Student: The target is a bacterial acylphosphatase, and the site combines a helix, strands and loops rich in charged residues. How does an antibody Fv grip a surface with so many polar groups to satisfy?

Target: MEDNTKIKVIISGRVQGVFYRAHTKDEADRLDIKGYVKNLPNGCVEAVFQGQAKAVSQMTDWCRKGPGAARVDHVLAEKIKKLSEYKDFEIRY

Starting Fv: VH: EVQLVQSGAEVKKPGESLRISCKGSGYTFTNDNIEWVRQMPGKGLEWMGDIRLDNSHATYSPSFQGHVTISADKSISTAYLQWSSLKASDTAMYYCARFGPIISQSFEYWGQGTLVTVSS VL: DIVMTQTPLSLPVTPGEPASISCKSSQSLSYNPDVVDNLTWYLQKPGQSPQLLIYWADDRASGVPDRFSGSGSGTDFTLKISRVEAEDVGVYYCQNVAQLPFTFGQGTKLEIK

The predicted pose of the binder on its target:
């Protein structure tokens, strides 16, 4: 029986204004991942991914590349102890 | 198998330039950051900075900003560390390393090290 | 920059006995108690490159014996070896991998006495 995991990432680089959030939602939905993605005031993208560990690993690895217009410099992760009750993966503004 | 192979030992004089290399194999490296770590003789590990191979974006520890240049050639999966003018205090072992998967966020893979000796 | 401070710097141990290494950070690696701290431990055996032992403060890397364990949170972290073996000799480093720059502790040299 596989446990769900919850990972928060901060993605830095030229990652806003390049459809990063929309592509992140498409990939998260494909992987059956819950959580959110949003732009931060400092130019980074923040995302929270909750789901099966293998799927979350695939999702975070995708974040290293992002959509074709993005320039991703770092993806820094935080492992979150407590799961939340997310119904889907949403874009937050 | 993931491997990082570094260029061989160097013996140099103060004022000379030097570029050392770290070549990755065993997977596609274009989406990874390569980390550089210095170890002075008899001393501990110091993070110098890293570079994203895909876009050649380098980030430096404040202690090393302006003292070295980190660069990459993604076509051959190689990162570089270089000095324009070496000093005796640059004598050290230099390691490259990389993260494993993002979910582990740790320096999982290490090169064998490159010993740089700078003496007059 | 987060300063990582290890104690002791030198640790002579009799084979079969336990060992404990402390790592303290100058500030919390995370400000949120719901976040697992990204404190990493390495062993550098004599003449070798560092090798990963522990990540996320208490997760053992692949192939690391279960006599190694990590613990702690906030600013105080500990690496324990339940029964030291001869192949455990070397220098142990803790590292902040939570935020840039990724600073190391100064190292703890474990020796057989």

Tutor: It has to replace the water around those groups with suitable partners while covering the nonpolar patches between them. All structures and binding outcomes here are computed, and none is measured. Numbering runs sequentially along each chain; binder residues are called heavy or light.

At the start, heavy CDR-H1 and CDR-H2 meet target Arg64 and Val72 to His74, while CDR-H3 spans the helix and the neighboring strand. Light CDR-L3 touches target His74 and Leu76, and CDR-L1 runs beside target Glu78 to Lys81.

Student: What happens with light D34G and V36A together?

Tutor: They are expected to hurt badly. Both positions keep their backbone hydrogen bonds, to target Lys81 and Lys79 respectively, but light Ala36 loses the valine's packing against Lys81. Heavy Ile102 and Ile103 also lose helix contacts. Less side-chain cover may loosen the fit, though this design cannot separate the mutations.

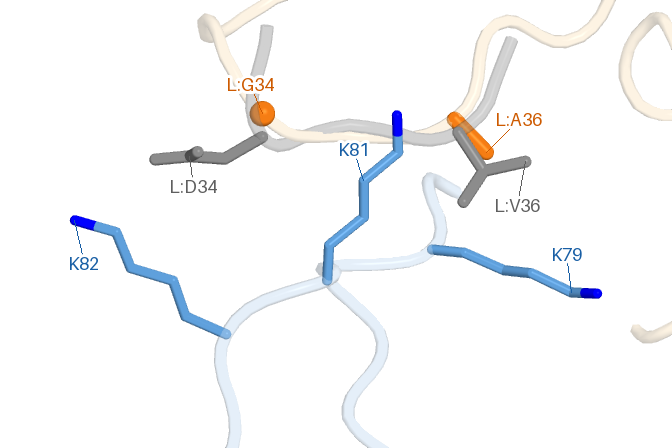
Light D34G and V36A near target Lys79, Lys81 and Lys82, with old side chains gray, new ones orange and target residues blue. Each close-up shows one of several predicted models, with close polar atoms joined by dashes; the text follows the consensus of the predictions, so the two can differ.

Student: And light V35L, in the same loop?

Tutor: Predicted binding is sharply reduced. Valine rests against target Glu78, and leucine reaches Ile80 as well. However, heavy Asp32 loses its salt bridge to target Arg64, and heavy Ile103 leaves target Val56 and Ser57. The longer side chain may shift the whole Fv, gaining locally at a cost elsewhere.

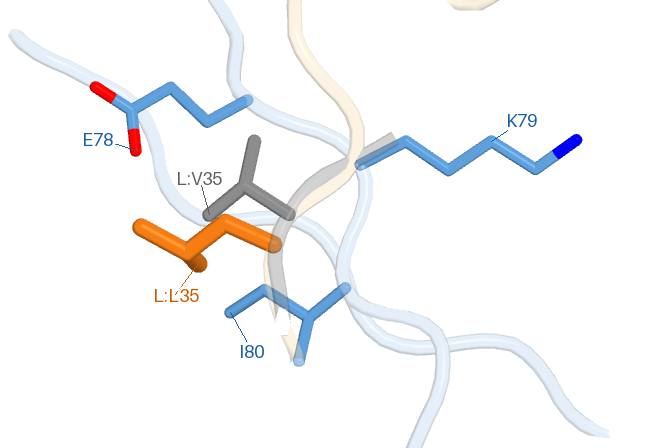
Light V35L beside target Glu78, Lys79 and Ile80.

Student: What does heavy Q105N do in CDR-H3?

Tutor: It is predicted to impair binding. Glutamine lies against target Leu76 and Ala77 and hydrogen-bonds to the Ala77 backbone. Asparagine offers the same amide on a shorter arm and only grazes Val75 and Ala77, so reach probably matters. The starting design remains the current lead.

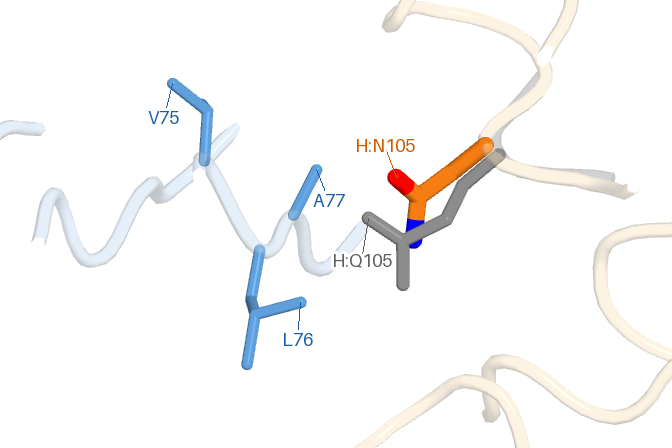
Heavy Q105N near target Val75, Leu76 and Ala77.

Student: How about heavy R52N with heavy P101E?

Tutor: This design is more likely to bind, by the model, and becomes the current lead. Heavy Asn52 keeps the arginine's hydrogen bonds to the backbone of target Arg64 and Val72, though not its packing on Val72. Heavy Glu101, like the proline, hardly touches the target. Elsewhere, the heavy Asn31 backbone bonds to target Arg64, heavy Ile103 meets target Ile7, and light Phe102 meets target His74, while a few other contacts fade. A compact neutral amide may suit the surroundings of target Arg64 better than another positive charge, but either mutation could be responsible.

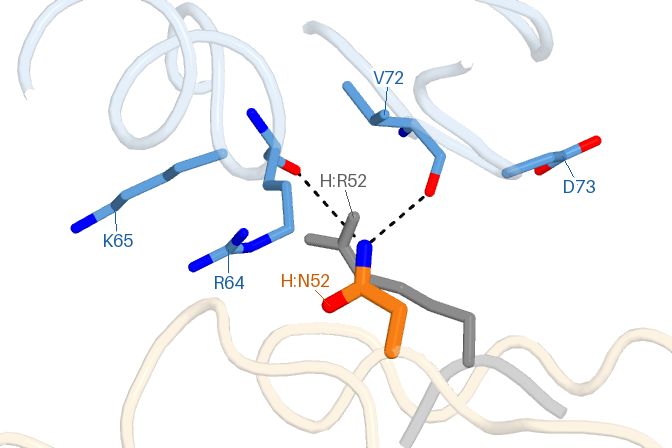
Heavy R52N among target Arg64, Lys65, Val72 and Asp73.

Student: With both carried forward, what about light L100F in CDR-L3?

Tutor: It is expected to be a weaker binder. Leucine packs against target His74, and phenylalanine extends to Leu76 too, but neighboring light Phe102 loses its His74 contact. The rings may be competing for the same space.

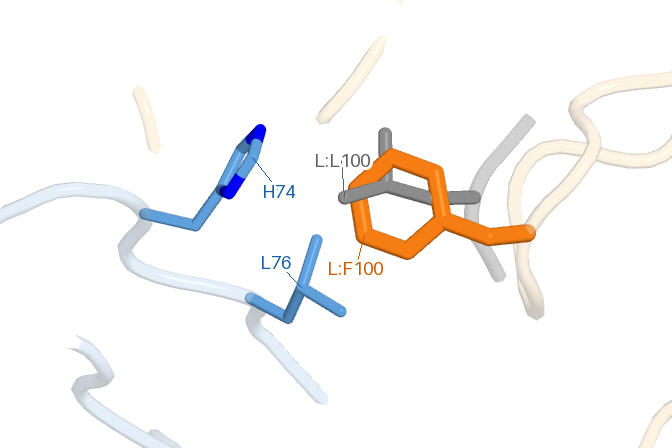
Light L100F beside target His74 and Leu76.

Student: Suppose heavy D32H is combined with light V35L.

Tutor: The pair is far less likely to bind, by the model. Heavy position 32 only brushes target Arg64 before and after, while light Leu35 again adds Ile80 to its target Glu78 contact. Despite new hydrogen bonds to target Arg64, heavy Ile102 stops packing there, and heavy Ile103 leaves target Ile7 and Thr60. This resembles V35L alone, although the histidine may contribute.

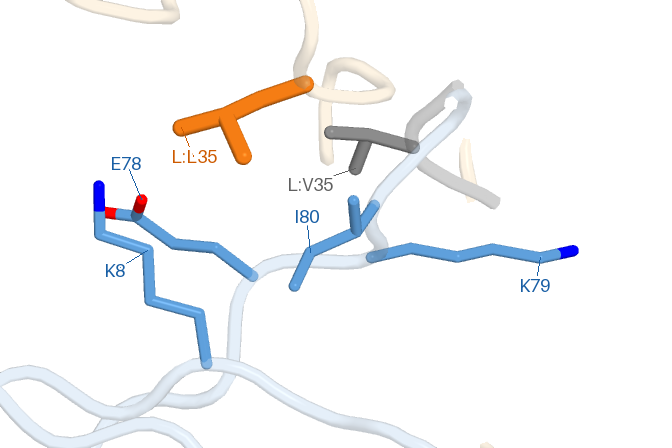
Light V35L with target Lys8, Glu78, Lys79 and Ile80.

Student: What about light D34Q?

Tutor: Predicted binding is essentially unchanged, so the current lead stays. Aspartate and glutamine make the same backbone-to-backbone hydrogen bond with target Lys81. The negative charge seems dispensable, even with lysines nearby.

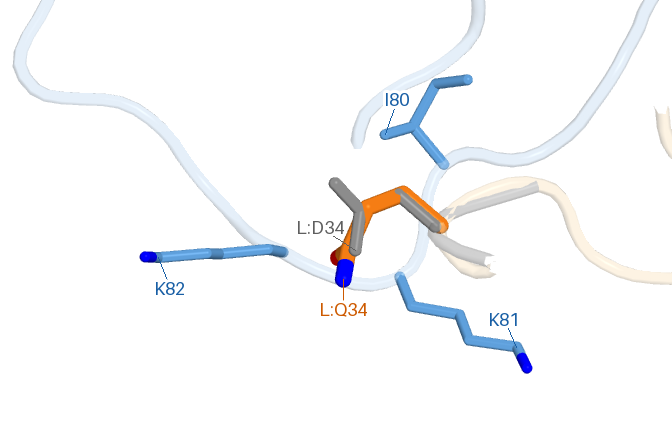
Light D34Q near target Ile80, Lys81 and Lys82.

Student: And light Y31L together with light N38D?

Tutor: They are expected to hurt. Light Tyr31 skims target Glu78, whereas leucine makes no lasting contact. Light position 38 only grazes target Ala77 with either residue. Light Phe102 loses target His74, while the heavy chain gains some contacts. An added acid near target Glu78 or poorer loop support could be responsible, but the contacts do not settle it.

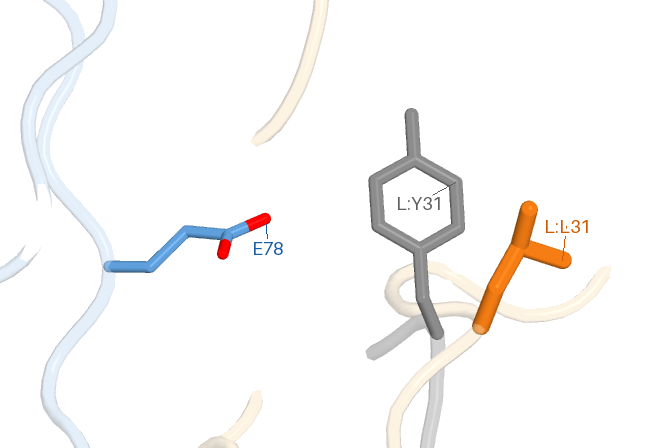
Light Y31L near target Glu78.

Student: How does light V36F fare?

Tutor: It is expected to be about as strong a binder as the current lead, and is not kept. Like valine, phenylalanine bonds through its backbone to target Lys79 and packs against Lys79 and Lys81. Their long aliphatic stems apparently accommodate either nonpolar side chain.

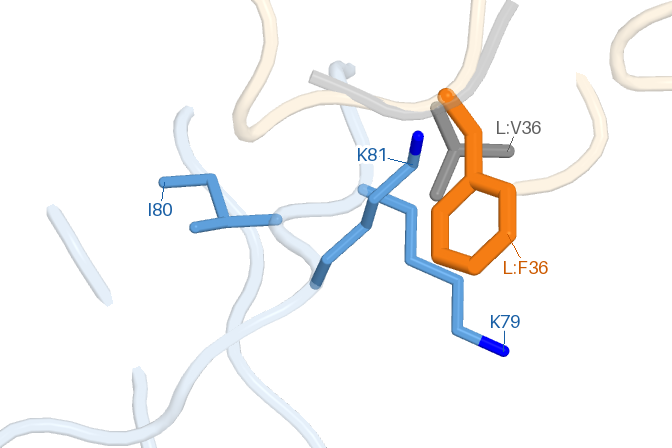
Light V36F beside target Lys79, Ile80 and Lys81.

Student: What does light D34G do by itself?

Tutor: It leaves predicted binding about the same and is not carried forward. Glycine preserves the backbone bond to target Lys81, although light Pro33 loses its own. That casts suspicion on V36A in the earlier pair, with the caveat that the current lead has changed since then.

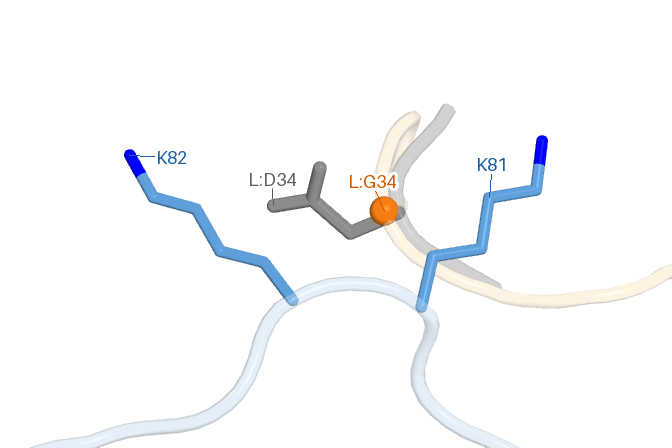
Light D34G near target Lys81 and Lys82.

Student: And light F102L?

Tutor: That mutation is predicted to impair binding. Phenylalanine covers target His74 and Leu76, while leucine holds steadily to neither. Hydrophobicity alone seems insufficient; the ring's reach and flat shape probably matter.

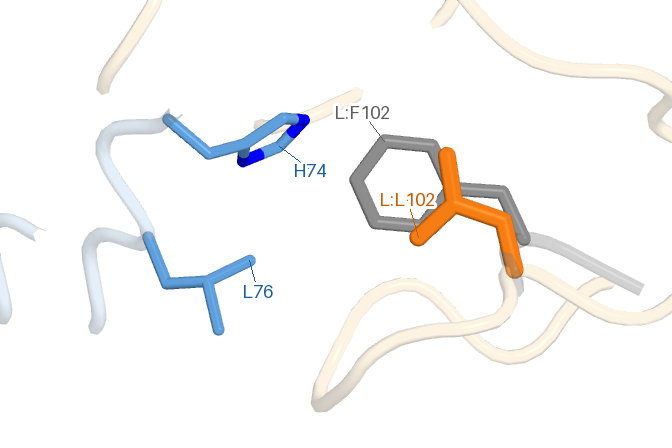
Light F102L near target His74 and Leu76.

Student: What about heavy I103A with light S30A?

Tutor: Predicted binding is roughly unchanged, and neither mutation is kept. Heavy Ala103 retains the isoleucine's contact with target Ile7 but loses Thr60. Light position 30 has no steady contact either way. Heavy Ile102 loses its packing on target Thr60, Arg64 and Val75, while the heavy Glu101 backbone gains a bond to target Ser57. CDR-H3 may be able to resettle, offsetting the losses.

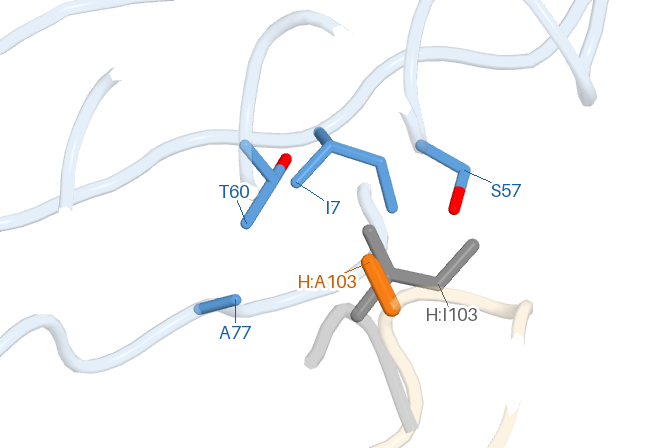
Heavy I103A among target Ile7, Ser57, Thr60 and Ala77.

Student: How do light D34E and light F102Y do together?

Tutor: The design is expected to be a much weaker binder. Light Glu34 keeps the backbone bond to target Lys81, but light Tyr102 scarcely touches target His74 and Leu76, which phenylalanine covers. A new salt bridge from light Asp59 to target Lys79 does not compensate. Since position 34 tolerates glutamine and glycine, the likelier cause is a hydroxyl that fits poorly, though tyrosine is not tested alone.

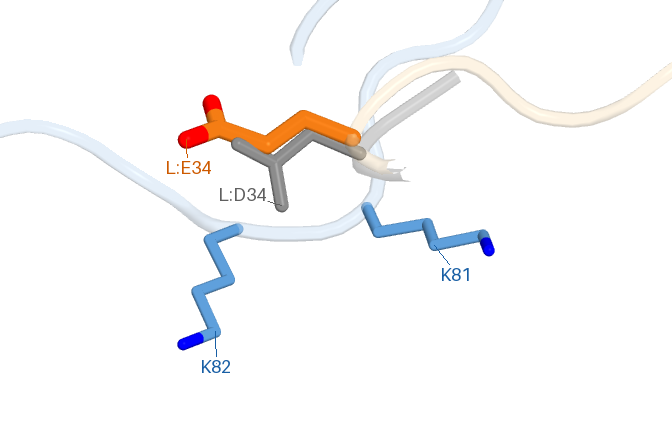
Light D34E near target Lys81 and Lys82.

Student: And heavy N55D paired with heavy I103A?

Tutor: Predicted binding is greatly reduced. Heavy Asp55 keeps the asparagine's bond to the target Val72 backbone and adds packing on Arg71, but puts a negative charge near target Asp73. Heavy Ala103 loses both target Ile7 and Thr60, and heavy Ile102 slips off Thr60 and Arg64. As I103A is tolerated alongside light S30A, charge repulsion is a plausible cause, perhaps compounded by the lost packing.

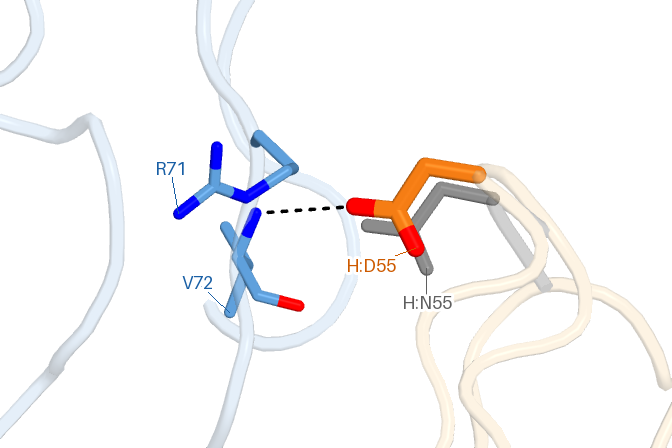
Heavy N55D beside target Arg71 and Val72.

Student: What does light V97T do in CDR-L3?

Tutor: It is predicted to improve binding, and this design becomes the current lead. Neither valine nor threonine makes steady contact with the target, and heavy Ile102 actually loses target Val75, so the contacts do not explain the gain. A hydroxyl on a similarly shaped side chain might support the loop, but that is conjecture.

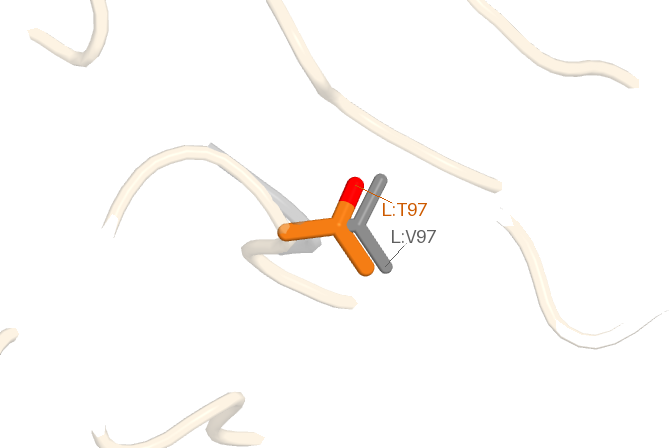
Light V97T, with no target residue close enough to be drawn.

Student: On that background, what about heavy D32H alone?

Tutor: It is less likely to bind, by the model, so the current lead stays. Here heavy Asp32 forms a salt bridge with target Arg64, which histidine merely brushes. Heavy Ile103 also loses target Thr60, and light Asn38 loses a bond to the target Ala77 backbone. A mostly neutral histidine is probably a poor substitute for a carboxylate facing arginine.

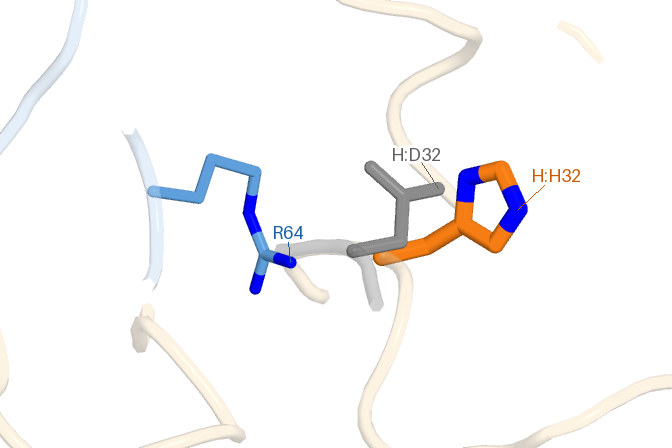
Heavy D32H near target Arg64.

Student: Which design is best overall?

Tutor: The one carrying heavy R52N, heavy P101E and light V97T. It is expected to be a much stronger binder than the start, and its interface is predicted with confidence.

Final Fv: VH: EVQLVQSGAEVKKPGESLRISCKGSGYTFTNDNIEWVRQMPGKGLEWMGDINLDNSHATYSPSFQGHVTISADKSISTAYLQWSSLKASDTAMYYCARFGEIISQSFEYWGQGTLVTVSS VL: DIVMTQTPLSLPVTPGEPASISCKSSQSLSYNPDVVDNLTWYLQKPGQSPQLLIYWADDRASGVPDRFSGSGSGTDFTLKISRVEAEDVGVYYCQNTAQLPFTFGQGTKLEIK

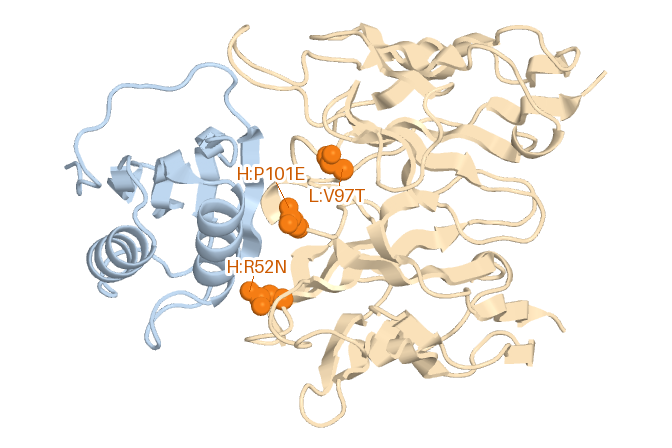
The whole final complex, with the target pale blue, the binder pale orange and side chains that differ from the start as orange spheres.

Student: So what does this target want from a binder?

Tutor: The predictions favor an acid at heavy 32 facing target Arg64, and neutral amides at heavy 52 and 55 bonding to the target backbone, although those amides are only compared in paired mutations. Heavy Gln105 supplies the reach to target Ala77. Heavy Ile102 and Ile103 cover the helix, with some tolerance at 103. Over target His74 and Leu76, the favored pairing is light Leu100 and Phe102.

Along target Glu78 to Lys81, the predictions favor backbone pairing, a compact valine at light 35, and valine or phenylalanine at light 36, while light 34 accepts varied side chains. Light Thr97 is favored without steady target contact, and heavy Glu101 accompanies Asn52 with its own role unresolved. They argue against lengthening light 35, enlarging light 100, shortening heavy 105 or replacing light Phe102 and, more tentatively, against shrinking light 36 or placing an acid beside target Asp73.